The starting design is a 126-residue nanobody (VHH) modelled against a GTP-binding protein, possibly a single domain of it. All structures and binding outcomes here are computed predictions, not measurements.

Target sequence: MKKCTILVTGSRSINSDADMLKIHDLLDSCSDQIISQGKLLDALIHGDAVGVDRICAEWCTPRSVIPKSFPIPQDYYDKYGKGAGVRRNQDMLEHLLELRAKGQDVYGLAFWDGSSNGTRDMITRMKASGLAVQVHLLGKPKSKRLI

Starting design: QVQLQESGGGLVQAGGSLRLSCAASERNDRIKFMGWFRQGPGKEREFAAAIYSYGRLTYYADSVKGRFTISRDNDKNTVYLQMNSLKPDDTAVYYCAAREGYGRRGLRNPNKWNYWGQGTQVTVSS

Numbering runs sequentially along each chain rather than following an antibody scheme. The nanobody sits on a mostly helical patch of the target. In CDR1, R27 hydrogen-bonds to the backbone of target P62, K32 forms a salt bridge with target D28 while lying near the like-charged R63, and F33 rests on target L21. Y52, Y54 and L57 of CDR2 spread from target D17 to the P62–R63 loop, and Y102 and R104 of CDR3 meet at target L21.

Each variant is built from, and compared with, the best design so far, called the reference. Substitutions are always in the binder.

## Positions 55, 56 and 106

The first variant combines G to K at position 55, R to K at position 56 and G to F at position 106. None of the old residues holds a steady target contact. Predicted binding is far weaker, and the reference stays. The model cannot place the variant reliably. Replacing glycines may restrict loop shapes that the interface needs, though no single substitution can be blamed.

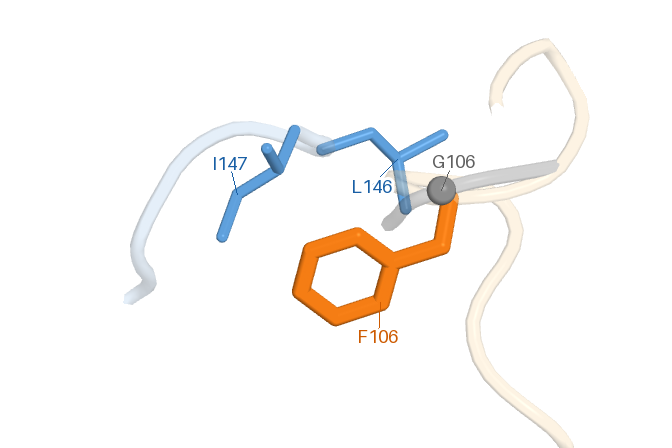
G to F at position 106, overlaid on the reference pose near target L146 and I147, with the old side chain gray, the new one orange and target residues blue. In every panel, a dashed line is a polar contact in that particular model; a bond that most other predictions lack is treated as absent in the text.

## Positions 27, 52 and 102

Here the substitutions are R to L at position 27, Y to F at position 52 and Y to H at position 102. R27 bonds to the target's P62 backbone. Y52 lies against target M20, L21 and H24 and hydrogen-bonds to H24, while Y102 covers target L21, H24, D25 and D28 and bonds to D28 and R63. The variant is predicted to bind much worse and is dropped. No dependable pose emerges, perhaps because several hydrogen-bonding groups are removed together.

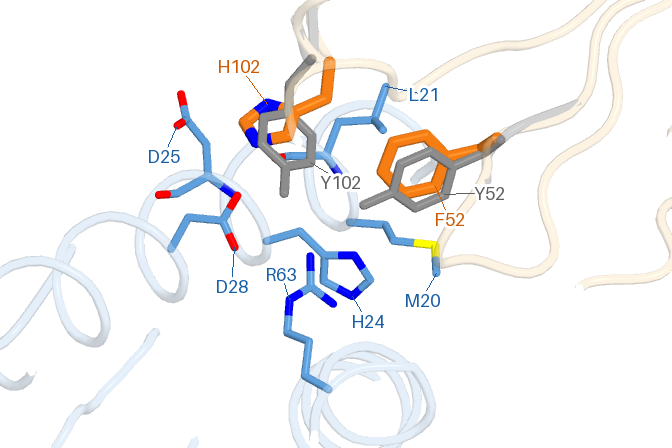
Y to H at position 102 and Y to F at position 52, overlaid on the reference pose with target M20, L21, H24, D25, D28 and R63.

## Position 52

Y to R at position 52 replaces the ring that sits on target M20 and L21 and hydrogen-bonds to H24. Predicted binding falls sharply, so the tyrosine stays. The variant has no settled placement. A flexible, charged side chain is probably a poor match for this largely nonpolar spot.

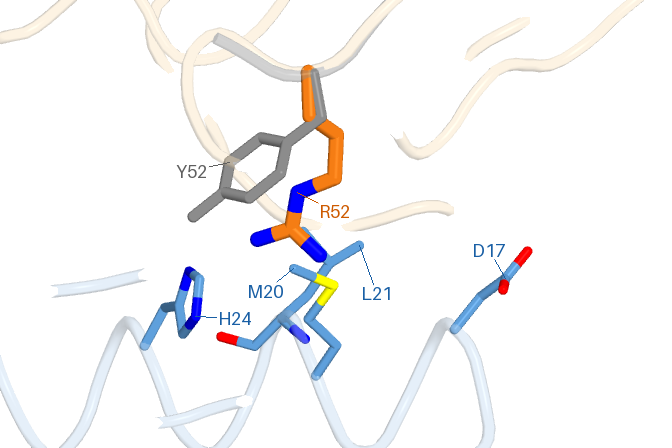
Y to R at position 52, overlaid on the reference pose with target D17, M20, L21 and H24.

## Positions 54, 56 and 59

This variant carries Y to K at position 54, R to Y at position 56 and Y to L at position 59. Y54 leans on target P62 and R63, R56 has no stable partner, and Y59 grazes target D17 and L21. It is predicted to bind worse and is not kept. Its pose is uncertain. Trading a ring for a positive charge beside target R63 could contribute, but that effect is not isolated.

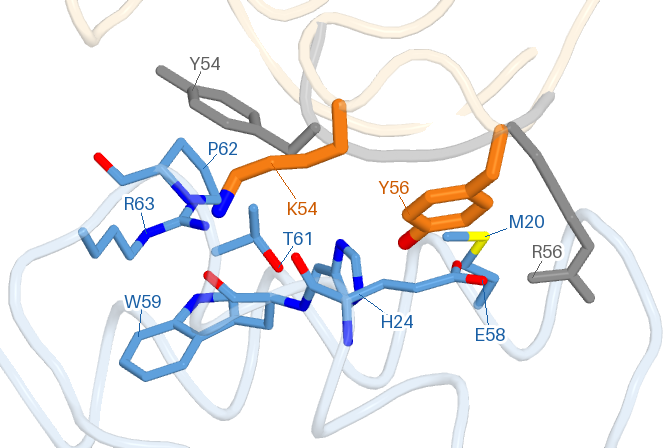
Y to K at position 54 and R to Y at position 56, overlaid on the reference pose with target residues including E58, W59, P62 and R63.

## Positions 102, 104 and 106

CDR3 receives Y to H at position 102, R to L at position 104 and G to R at position 106. Y102 spans target L21 to D28, with hydrogen bonds to D28 and R63. R104 touches target L21, and G106 makes no lasting contact. Predicted binding is about the same, and the reference stands. H102 keeps target L21, H24 and D25 without the hydrogen bonds, L104 touches target D17 and L21, and R106 finds no partner. Those bonds may be dispensable, or gains and losses may cancel.

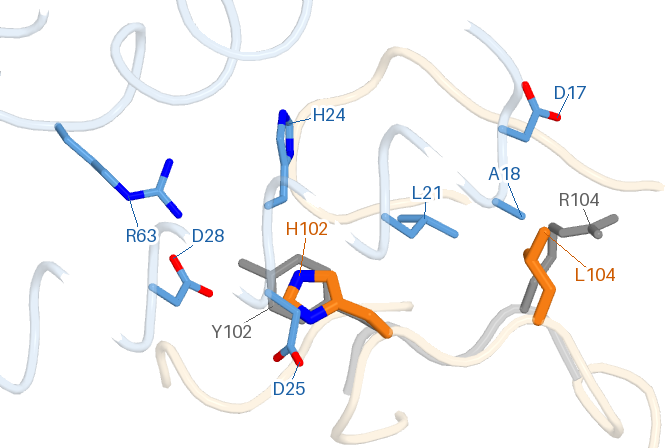
Y to H at position 102 and R to L at position 104, with target D17, A18, L21, H24, D25, D28 and R63.

## Position 29

D to L at position 29 changes a CDR1 residue with no steady hold on the target. Predicted binding is stronger, and this becomes the reference. L29 settles against target P62, whose nonpolar ring likely suits leucine better than a charged aspartate.

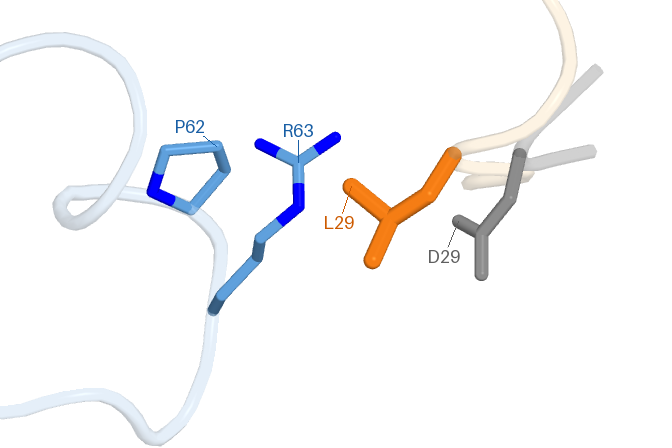
D to L at position 29, with target P62 and R63.

## Positions 57, 102 and 103

Next come L to P at position 57, Y to I at position 102 and G to S at position 103. L57 contacts target D17, M20 and L21. Y102 covers target L21, H24, D25 and D28 and still bonds to D28, and G103 has no regular contact. The variant is predicted to bind better, and all three substitutions carry forward.

P57 keeps target D17 and L21, I102 keeps L21, H24 and D25, and S103 stays unengaged. Elsewhere, binder L29 gains target R63 and binder Y54 gains target H24 and E58, while binder F33 leaves target L21. The nanobody seems to reseat itself, though this variant cannot show which substitution is responsible.

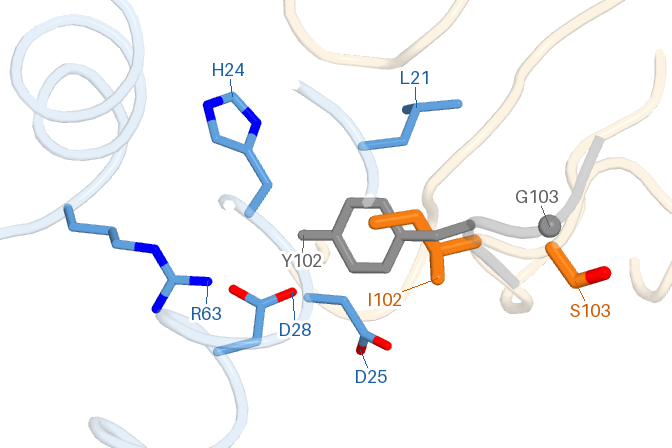
Y to I at position 102 and G to S at position 103, with target L21, H24, D25, D28 and R63.

## Position 59

Y to S at position 59 shrinks a residue that only brushes target L21. Predicted binding is much weaker, so Y59 remains. S59 has no steady contact, and binder L29 loses target R63. These small changes hardly explain the drop, and the tyrosine may instead support the binder's own loops.

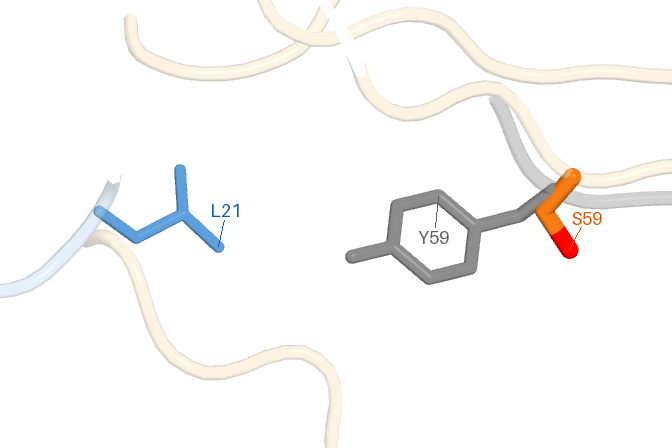
Y to S at position 59, with target L21.

## Positions 29, 54 and 59

This variant has L to F at position 29, Y to S at position 54 and Y to T at position 59. L29 rests on target P62 and R63, and Y59 skims target L21. Y54 now nestles among target H24, E58, W59 and P62, hydrogen-bonding to the W59 backbone. A large loss of predicted binding leaves the reference in place. The model finds no reliable arrangement. Serine is probably too small to stand in for Y54, but the other substitutions may also count.

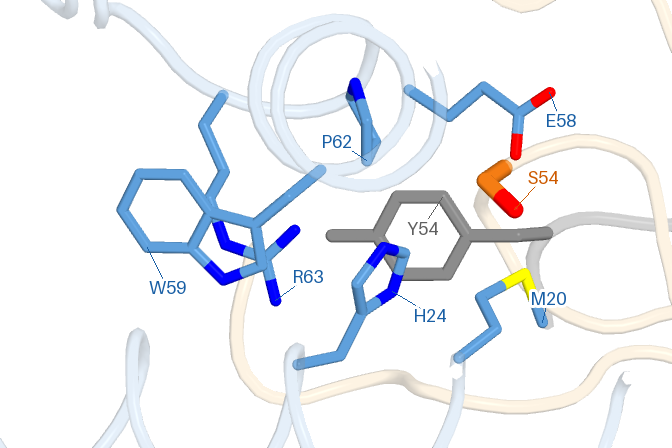
Y to S at position 54, with target M20, H24, E58, W59, P62 and R63.

## Position 57

P to L at position 57 restores the starting residue where proline touches target D17 and L21. The variant is predicted to bind far worse, and proline stays. L57 regains target M20, binder Y54 picks up target R63, and binder K32 is no longer close to that like charge. However, binder L29 loses both target P62 and R63. Proline matters in this background, possibly because its rigid backbone sets how the nanobody sits.

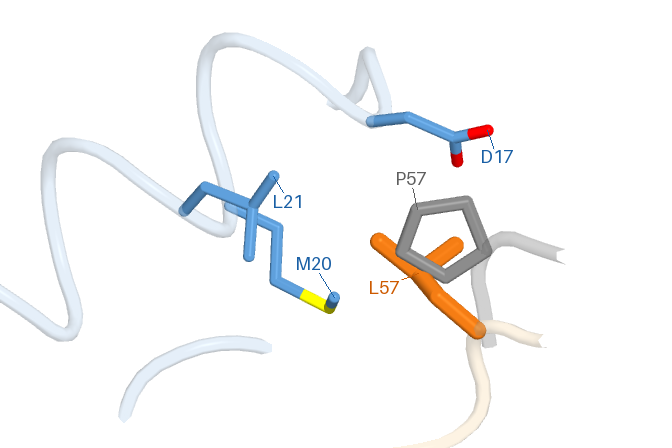
P to L at position 57, with target D17, M20 and L21.

## Position 52

Y to F at position 52 removes only the hydroxyl from a residue that contacts target M20 and L21 and hydrogen-bonds to H24. Predicted binding is far weaker, and the substitution is discarded. No trustworthy pose remains even with the ring intact, suggesting that the bond to target H24 anchors the interface.

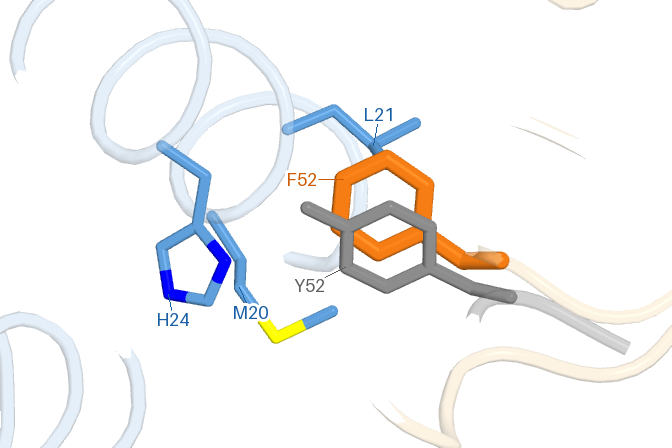
Y to F at position 52, with target M20, L21 and H24.

## Positions 29, 52 and 57

L to M at position 29 is joined by Y to L at position 52 and P to K at position 57. L29 touches target P62 and R63, Y52 holds target M20, L21 and H24, and P57 meets target D17 and L21. This combination is predicted to bind much worse and is set aside. Its placement is unresolved. Losing either Y52 or P57 is costly alone, so little can be learned about methionine at 29.

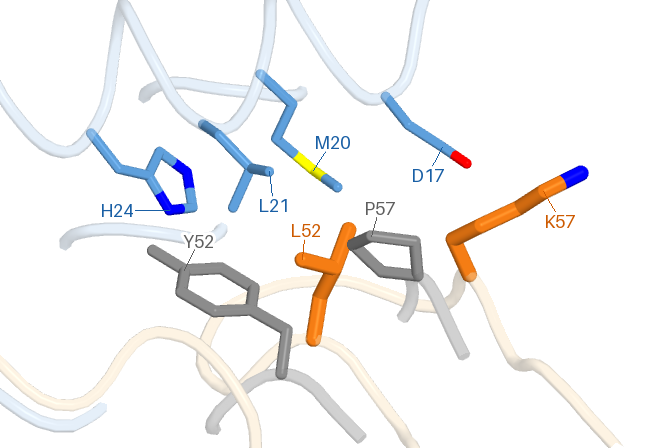
Y to L at position 52 and P to K at position 57, with target D17, M20, L21 and H24.

## Position 104

R to L at position 104, now on its own, replaces an arginine lying against target L21. Predicted binding is weaker, so R104 is retained. L104 touches target A18 and L21, but binder L29 loses target R63 and binder Y54 loses target E58. The shorter side chain may shift the pose, a cost that the earlier CDR3 combination could have masked.

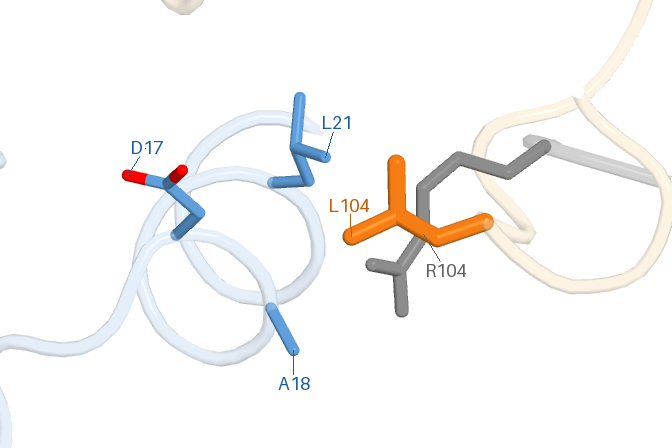
R to L at position 104, with target D17, A18 and L21.

## Position 54

Y to H at position 54 alters the residue that contacts target H24, E58, W59 and P62 and bonds to the W59 backbone. The variant is predicted to bind far worse, leaving the reference unchanged. H54 keeps only target H24 and P62, and binder L29 slips off target R63. Histidine appears too short to fill the site and reach that backbone.

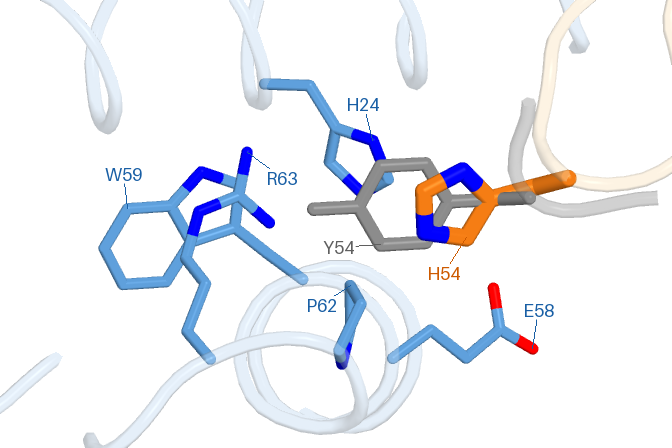
Y to H at position 54, with target H24, E58, W59, P62 and R63.

## Position 33

F to W at position 33 enlarges a residue that no longer has a steady target contact. Predicted binding is stronger, and the variant takes over as the reference. W33 reaches target L21, so the larger ring plausibly closes a gap over this nonpolar side chain.

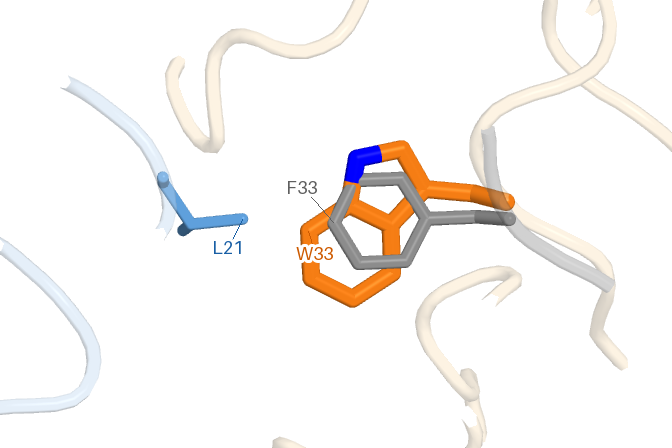
F to W at position 33, with target L21.

## Positions 54, 56 and 57

CDR2 receives Y to G at position 54, R to I at position 56 and P to V at position 57. In the current reference, Y54 adds a hydrogen bond to target R63 to its earlier contacts. R56 lies on target M20 and forms a salt bridge with E58, and P57 touches target D17. Predicted binding drops steeply, and none of the changes is kept. The model gives no firm pose, probably because a ring, a charge pair and a backbone constraint disappear together.

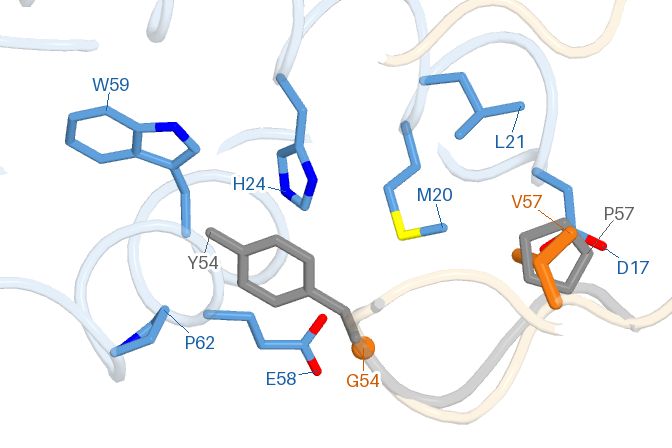
Y to G at position 54 and P to V at position 57, overlaid on the reference pose with target D17, M20, L21, H24, E58, W59 and P62.

## Positions 53, 102 and 105

This variant combines S to A at position 53, I to L at position 102 and R to D at position 105. Only I102 is steadily engaged, with target L21, H24 and D25. The result is predicted to bind much worse, and the reference holds. L102 loses target H24, binder R56 loses its salt bridge with target E58, and A53 and D105 make no steady contact. Those losses may contribute, as may an added negative charge near an acidic helix, but the causes cannot be separated.

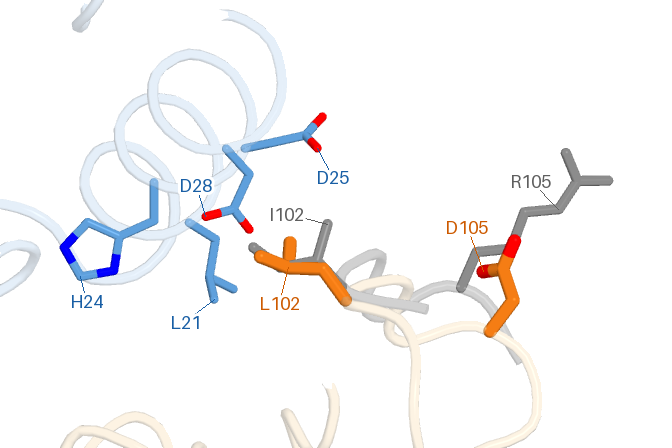
I to L at position 102 and R to D at position 105, with target L21, H24, D25 and D28.

## The final design

The best design is the variant that introduced W33, and it also carries L29, P57, I102 and S103. It is predicted to bind far better than the start, with a confidently modelled interface.

Final sequence: QVQLQESGGGLVQAGGSLRLSCAASERNLRIKWMGWFRQGPGKEREFAAAIYSYGRPTYYADSVKGRFTISRDNDKNTVYLQMNSLKPDDTAVYYCAAREGISRRGLRNPNKWNYWGQGTQVTVSS

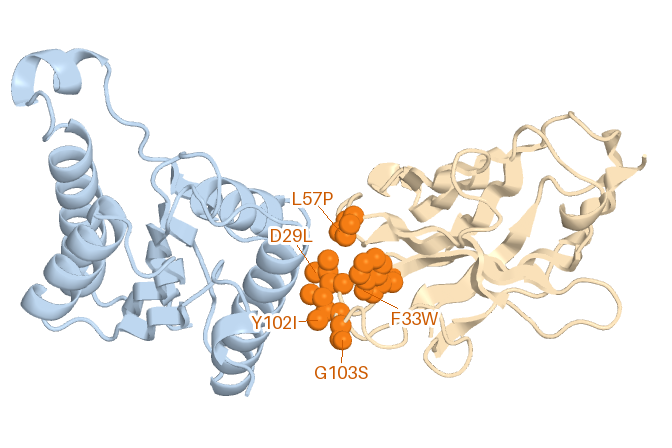
The whole final complex, with the target pale blue, the binder pale orange and side chains that differ from the start as orange spheres.

## What the target wants

The predictions favor nonpolar cover for target L21, supplied by binder W33, Y52, I102 and R104, and a leucine at binder position 29 against target P62. They favor tyrosine at binder positions 52 and 54, the first bonding to target H24 and the second reaching the target's W59 backbone and R63. Proline is preferred to leucine at 57, and arginine to leucine at 104. Binder K32 and R56 pair with target D28 and E58, although neither salt bridge is tested alone, and neither are I102 and S103.

The predictions argue against removing the hydroxyl at binder position 52, shortening 54, or shrinking Y59 despite its slight contact. They also counsel against judging a substitution by its local contacts alone, since several variants with weaker predicted binding loosen binder L29 from the target's P62–R63 loop.